The target is a DUF2188 domain-containing protein from Enterobacteriaceae.

Target sequence: MDNYHITKDGDKWKLQKEGNERPSKTATTKNEIVEEMREFMKDKTGSVKIHKEDGRIQEERTYQRKDDPKKSKG

Starting antibody Fv, numbered sequentially along each chain: VH: DVQLQESGPGLVKPSQSLSLTCSVTGYSITSSYEWSWIRQFPGNKLEWMGYIFGSGRTRFNPSLKSRFSITRDTSKNQFFLKLNSVTTEDTATYYCTRDSYSDDDDDFWGQGTSVTVSS VL: DIQLTQTTSSLSASLGDRVTISCRASQDIGKYLNWYQQKPDGTVKLLIYYASNLASGVPSRFTASGSGRDYSLAISNLEQEDIATYFCQQDYDKPYTFGGGTKLEIK

Modelled complex:
Amino acid sequence: MDNYHITKDGDKWKLQKEGNERPSKTATTKNEIVEEMREFMKDKTGSVKIHKEDGRIQEERTYQRKDDPKKSKG
Amino acid sequence: DVQLQESGPGLVKPSQSLSLTCSVTGYSITSSYEWSWIRQFPGNKLEWMGYIFGSGRTRFNPSLKSRFSITRDTSKNQFFLKLNSVTTEDTATYYCTRDSYSDDDDDFWGQGTSVTVSS
Amino acid sequence: DIQLTQTTSSLSASLGDRVTISCRASQDIGKYLNWYQQKPDGTVKLLIYYASNLASGVPSRFTASGSGRDYSLAISNLEQEDIATYFCQQDYDKPYTFGGGTKLEIK
């Protein structure tokens, strides 16, 4: 299970996996990063905590991978 | 292992369209990565051209205006570049890539294919 | 668009040397700066992401630092396999952009 956060980072919003240094996605507005997150999480199992600009958690969304997208089993 | 391989004509006449194919093995192009085209001009300058995402959504470099598109055939696990109205300034080596952006440490680039735009 | 400037287009060094390659951004890019290596055969691989983190499988003799507008890549104990062109690349804003490259030769 992978845990992600959407947070404000200066003038940007970022989607970032807990423990990673590199953001998974970035966007200029909160609405954009949430849309990026929805596309990104389609084939993943995990949670995303969405923060307000002040850093407080606003909501959490959970995702379950529905299909195996890989050609080979593994 | 993930592998990407570019193919297409090496020579195109000005004002015509350039079409290239990226053939992908080892991973589905419908997975949630940016499947990109990047070109390298004479003199080494690299330019990000754009991507098709696993969902099919595209994003393009504004410098290419409406000349550039990316499409795909998911049954063949291929994605395509089309660049219209080419000039000699489009002479470059073209790479297809799967970026390592986000959760995967692996960054995959094709070997590149040389394209010359000449009369 | 964000411009990245690598003022040194080529440099020559000896085996065992330490070299430093610089990259300056046209604006503050908040450490959203990566380094790529392109071998003479055209093979490209990621070396550094987010200004200072080594990509998987990259030798520890590669180091990098920077913030704001100024970034650098250092290579210690140069080896023959380090013959390549090195590019910085920003992923702060789209379109993503690259520096002009620094070609390293070993004499």

All structures and binding effects here are computed predictions, not measurements.

Heavy S102 rests against target F40, while light G30 has no steady contact. Is heavy S102D + light G30R predicted to weaken binding?

Result: No, it strengthens it, and both substitutions are kept. Heavy D102 hydrogen-bonds to target N20, and light R30 forms a salt bridge with target D9. Either new partnership could explain the gain.

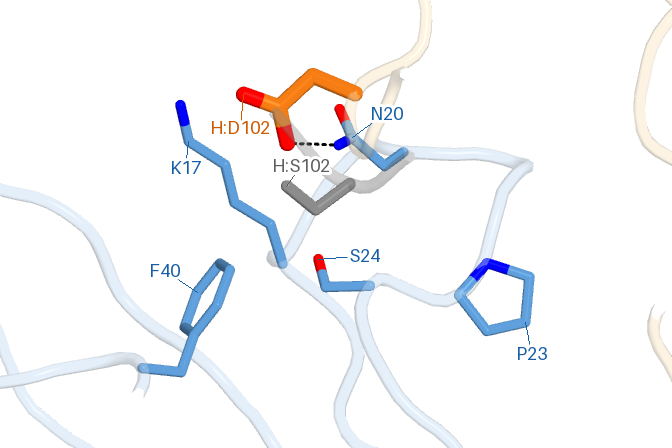
Heavy S102D is shown near target K17, N20 and F40, with the old side chain gray, the new one orange and the target blue. Here and below, any dashes link polar atoms that lie close in one sampled model; some don't hold up in repeat predictions, and the text doesn't count them.

Heavy R57 pairs with target E36 and E39, heavy D102 with N20, and light R30 with D9. Where does heavy R57G + heavy D102E + light R30K land in predicted binding relative to the best design so far?

Result: Far below it. Heavy E102 reaches target K17, but both arginines' salt bridges disappear, probably outweighing that gain.

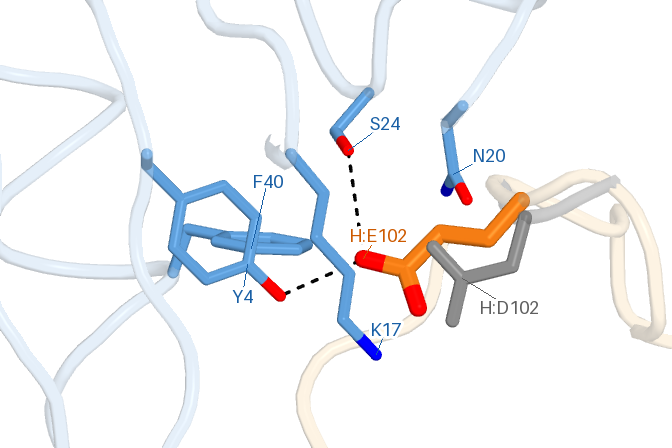
Heavy D102E is shown with target Y4, K17, N20 and S24.

Heavy F53 lies against target K25, E39 and F40, and light N53 against E21. Is heavy F53Y + light N53D expected to keep, gain or lose binding?

Result: Likely to lose it. The tyrosine misses target F40, and the aspartate brings negative charge beside target E21. Lost packing and repulsion may both contribute.

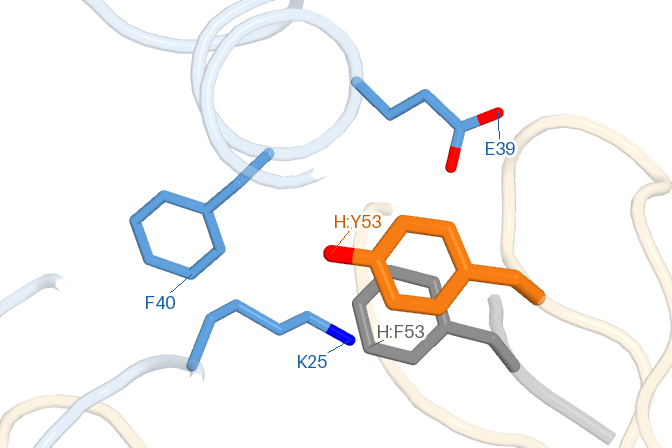
Heavy F53Y is shown with target K25, E39 and F40.

Heavy S55 hydrogen-bonds to target E39, heavy D103 to the backbone of E21 and R22, and light D91 grazes R22 and T26. Is heavy S55K + heavy D103S + light D91E a predicted improvement?

Result: No, a step backward. Light E91 gains a salt bridge with target R22, but heavy S103 loses contact and heavy R57 loses its bridge to target E39. Serine may be too short for those backbone bonds.

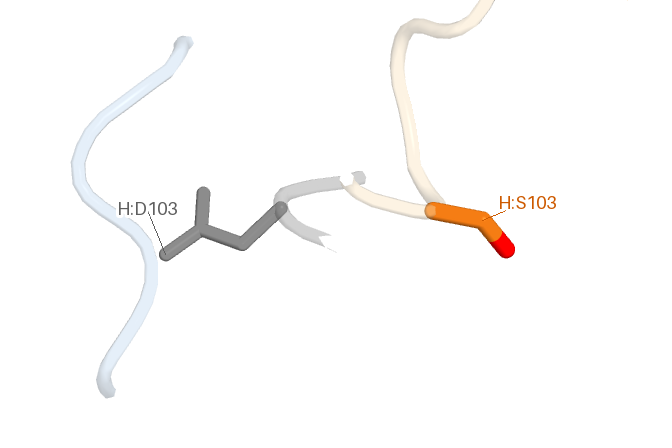
Heavy D103S is shown with the old binder laid onto the new pose and no target residue close enough to draw.

Heavy E34 pairs with target K25, light R30 with D9, and light Y92 contacts D11 and K12. Should heavy E34L + light R30S + light Y92L weaken predicted binding?

Result: Yes, greatly. The mutant cannot be placed reliably, so its contacts are unknown. Removing two charged partners and an aromatic ring together may cost too much.

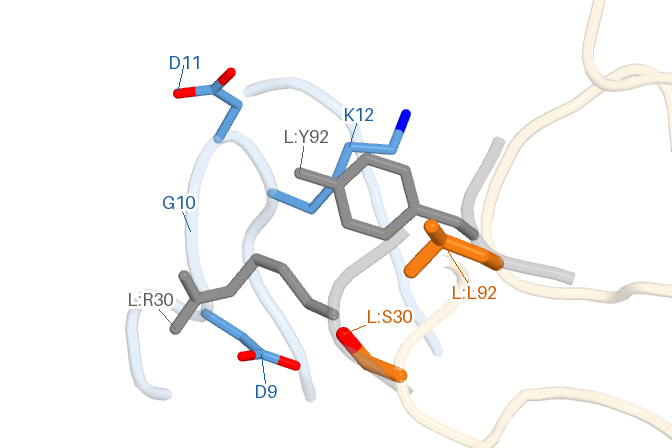
Light Y92L and light R30S are shown with target D9, G10, D11 and K12.

Heavy D103 holds the target's N20–R22 loop, light R30 pairs with target D9, and light Y50 covers target E21–P23. Where does heavy D103H + light R30Y + light Y50P land in predicted binding?

Result: Far below the best design so far. No trustworthy complex emerges. Losing the aspartate's hydrogen bonds and the arginine's charge is a plausible cause.

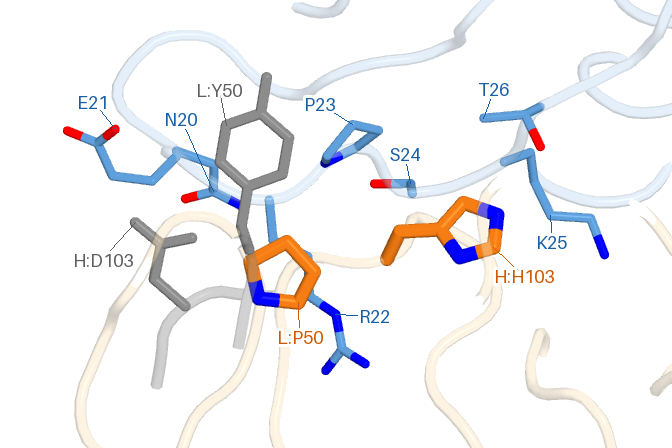
Heavy D103H and light Y50P are shown near target N20–T26, with the mutant laid onto the earlier pose.

Heavy E34 and heavy R59 form salt bridges with target K25 and E36 respectively, while heavy Y101 touches target S24 and F40. Would you expect heavy E34R + heavy R59Y + heavy Y101E to keep, gain or lose binding?

Result: Likely to lose it. Heavy E101 takes over pairing with target K25, but heavy R34 probably repels that lysine, and heavy Y59 only brushes target E36.

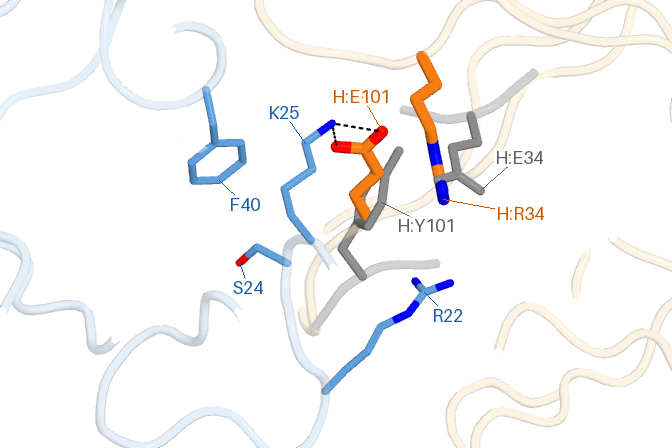
Heavy Y101E and heavy E34R are shown with target S24, K25 and F40.

Heavy S100 hydrogen-bonds to target R22 through side chain and backbone, and heavy Y101 lies against target S24 and F40. Does heavy S100A + heavy Y101Q improve predicted binding?

Result: Yes, and both substitutions carry forward. Alanine retains the backbone bond, and glutamine still touches target F40. The contacts do not readily explain the gain.

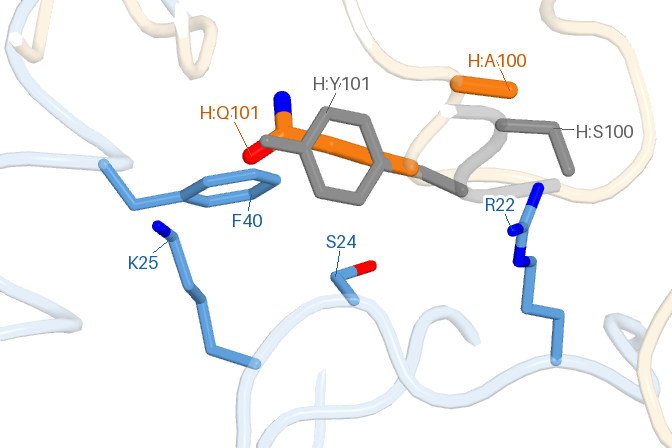
Heavy Y101Q and heavy S100A are shown with target R22, S24 and F40.

Heavy E34 pairs with target K25, heavy Q101 touches F40, and heavy D103 holds the N20–R22 loop. Is heavy E34R + heavy Q101E + heavy D103G predicted to weaken binding?

Result: Yes, severely. Heavy E101 finds target K44, but arginine again faces target K25, and glycine nearly lets go of the loop. Repulsion and lost hydrogen bonds probably add up.

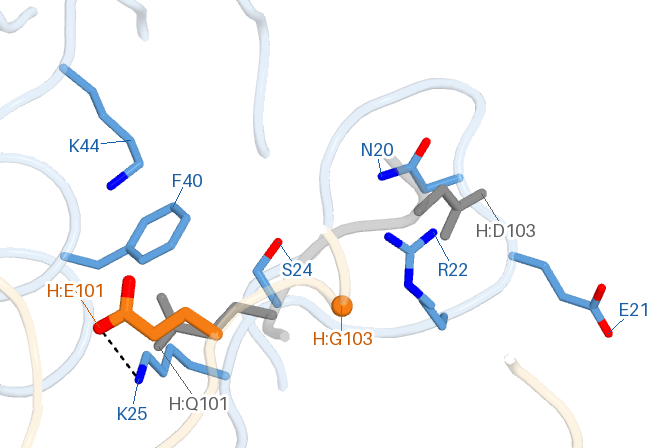
Heavy Q101E and heavy D103G are shown with target N20–R22, F40 and K44.

Light Y32 hydrogen-bonds to target D9 and touches P23 and T26, while light Y50 covers target E21–P23. Where does light Y32S + light Y50F land in predicted binding?

Result: On par with the best design so far, which stands. Phenylalanine preserves the packing, while serine loses contact, suggesting that light Y32 is dispensable.

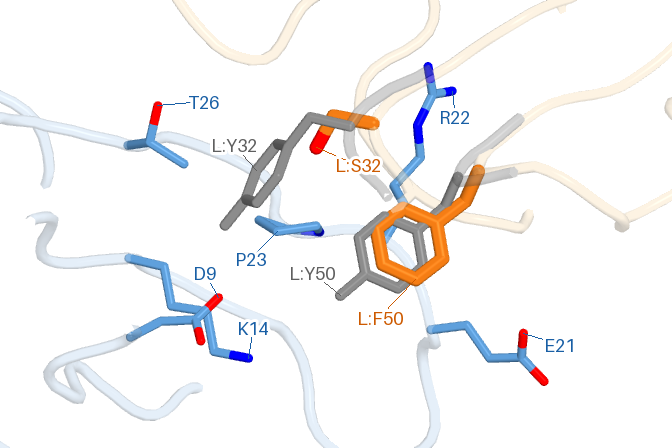
Light Y50F and light Y32S are shown with target D9, E21–P23 and T26.

Heavy Y27 leans on target P69 and K70, light Y32 bonds to D9, and light Y50 covers E21–P23. Is heavy Y27F + light Y32P + light Y50N expected to keep, gain or lose binding?

Result: Likely to keep it, so nothing is adopted. The first two positions lose contact, while light N50 hydrogen-bonds to target E21's backbone. New bonds elsewhere may compensate.

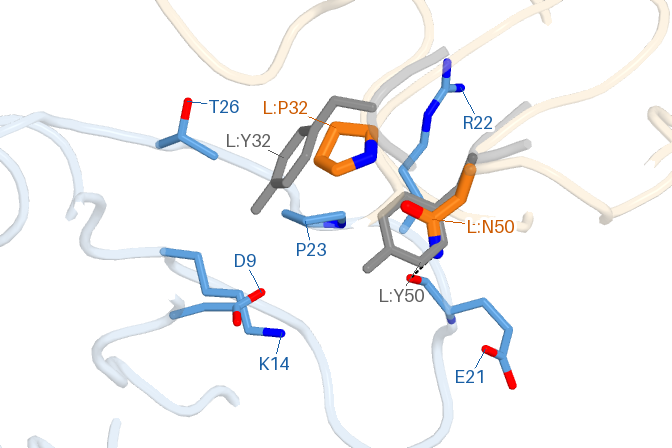
Light Y50N and light Y32P are shown with target D9 and E21–P23.

Heavy Y27 touches target P69 and K70, and heavy S32 hydrogen-bonds to target D43 and the backbone of E39 and F40. Is heavy Y27W + heavy S32R a predicted improvement?

Result: No, a step backward. Tryptophan still touches target K70, but arginine forfeits the serine's side-chain bonds and approaches positive target K44. This helix end probably prefers a small hydroxyl.

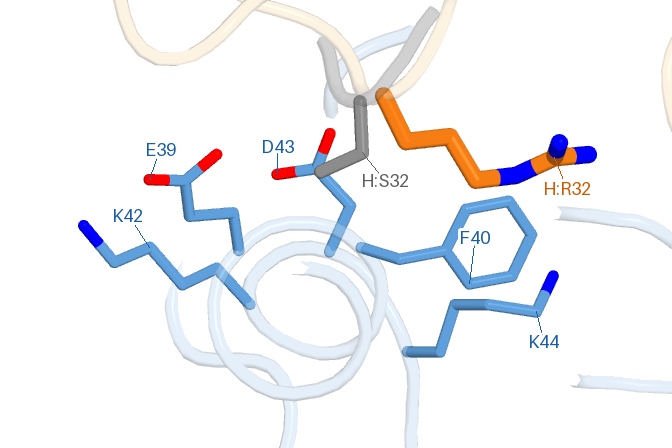
Heavy S32R is shown with target E39, F40, D43 and K44.

Heavy D103 bonds to the backbone of target E21 and R22, and light Y92 contacts target K12. Does heavy D103N + light Y92S weaken predicted binding?

Result: Yes, sharply. Asparagine retains only the bond to target R22, and serine scarcely reaches target K12. The aspartate's charge, the tyrosine's ring or both may be needed.

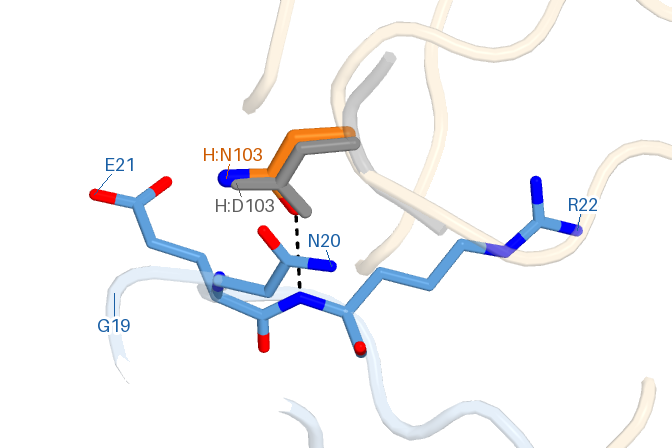
Heavy D103N is shown with target G19–R22.

Heavy G26 makes a backbone bond to target S72, light Y50 covers E21–P23, and light D91 pairs with R22. Where does heavy G26L + light Y50M + light D91T land in predicted binding?

Result: Above the best design so far, and all three are kept. Methionine lies against target R22 and P23, while the other two make only glancing contact. Heavy Q101 and heavy D103 gain backbone bonds, but a level mutant showed those too, so the cause is unclear.

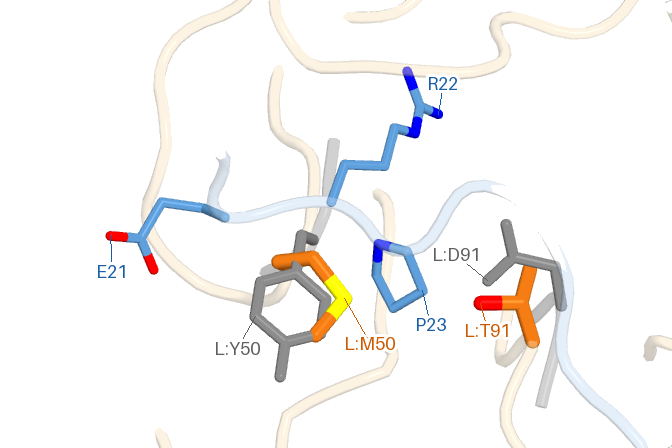
Light Y50M and light D91T are shown with target E21, R22 and P23.

Heavy Y27 now only skims target K71 and S72, and light T91 skims target T26. Should heavy Y27M + light T91K be expected to keep, gain or lose binding?

Result: Likely to keep it, and the design stays unchanged. Methionine has no steady contact and lysine remains marginal, so probably little was at stake.

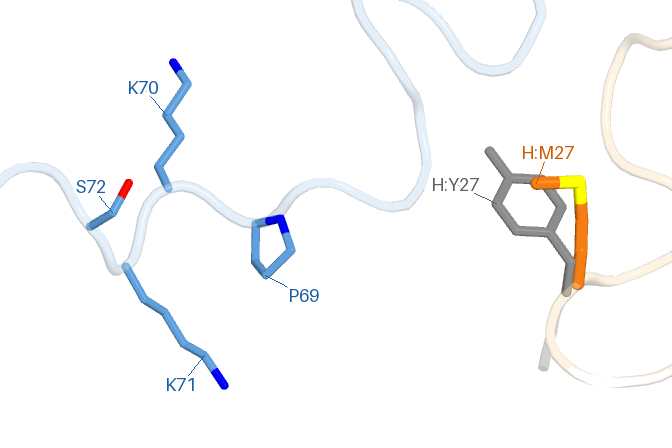
Heavy Y27M is shown with target P69–S72.

Heavy G54 grazes target K42, and light K94 grazes target T26. Is heavy G54E + light K94N a predicted improvement?

Result: No, a step backward. Glutamate brushes acidic target E39, and asparagine loses contact. Heavy S32 and light Y92 each lose a hydrogen bond, so the harm may be indirect.

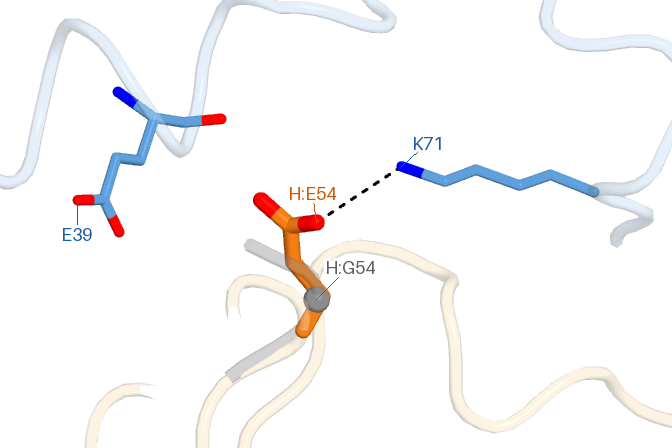
Heavy G54E is shown with target E39 and K71.

Heavy D102 now pairs with target K17, heavy D103 holds the N20–R22 loop, and light N53 touches target E21. Is heavy D102L + heavy D103Y + light N53L predicted to weaken binding?

Result: Yes, greatly. The binder's placement becomes uncertain. Larger, greasier side chains probably cannot replace the aspartates on this polar surface.

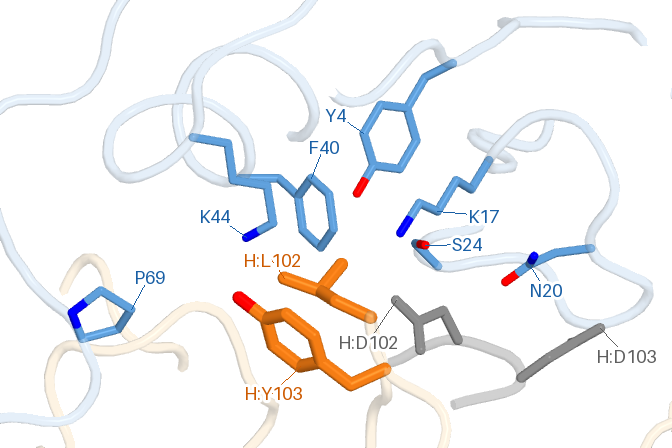
Heavy D103Y and heavy D102L are shown near target K17, N20 and F40, with the mutant laid onto the earlier pose.

Heavy Y27 skims target K71 and S72, while light Y32 hydrogen-bonds to target D9 and touches P23. Where does heavy Y27R + light Y32F land in predicted binding?

Result: On par, so neither is kept. Arginine finds no steady partner, and phenylalanine retains the packing without the hydrogen bond, suggesting that the hydroxyl matters little.

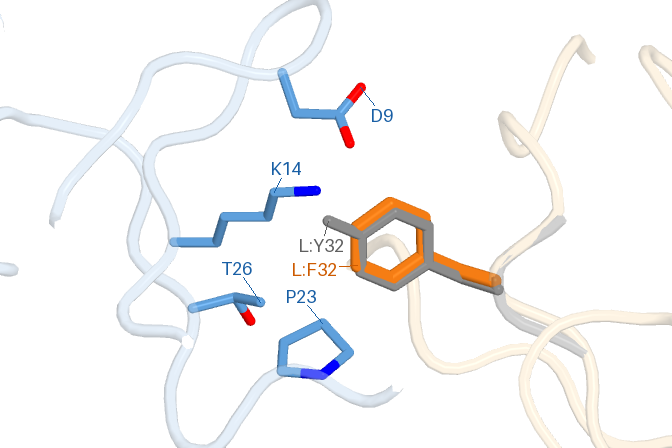
Light Y32F is shown with target D9, P23 and T26.

The best design overall carries heavy G26L + S100A + Y101Q + S102D and light G30R + Y50M + D91T. It has a confidently modelled interface and far better predicted binding than the start.

Final sequence: VH: DVQLQESGPGLVKPSQSLSLTCSVTLYSITSSYEWSWIRQFPGNKLEWMGYIFGSGRTRFNPSLKSRFSITRDTSKNQFFLKLNSVTTEDTATYYCTRDAQDDDDDDFWGQGTSVTVSS VL: DIQLTQTTSSLSASLGDRVTISCRASQDIRKYLNWYQQKPDGTVKLLIYMASNLASGVPSRFTASGSGRDYSLAISNLEQEDIATYFCQQTYDKPYTFGGGTKLEIK

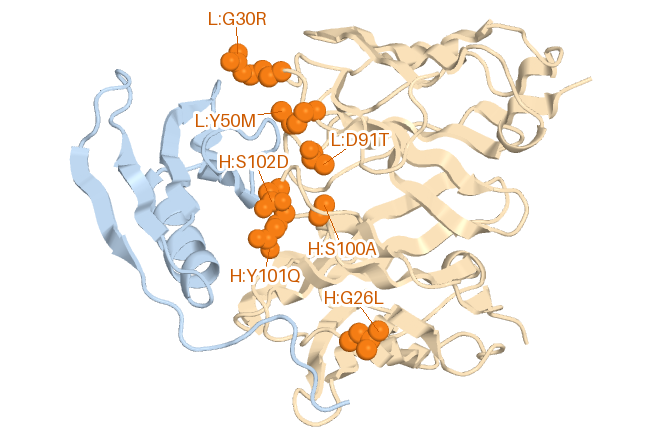
The final complex shows the target in pale blue, the binder in pale orange and the changed side chains as orange spheres.

Against this target, the predictions favor matching charges patch by patch, although substitutions came in groups and individual roles remain inferences. Acidic heavy E34 and D102 and light D93 meet target K25, K17 and K12. Arginines at heavy 57 and 59 face the target's helical E32, E36 and E39, and light R30 faces target D9. Heavy D103 holds the backbone of the target's N20–R22 loop, and every mutant replacing it fared worse.

The predictions also favor a small hydroxyl at heavy 32 near target D43, phenylalanine at heavy 53 against target F40, and tyrosine at light 92 against target K12. Heavy 27 and light 32, 50 and 91 appear more forgiving. Avoid positive charge beside target K25 or K44, negative charge at light 53 beside target E21, and hydrophobic replacements for the heavy CDR3 aspartates at 102 and 103.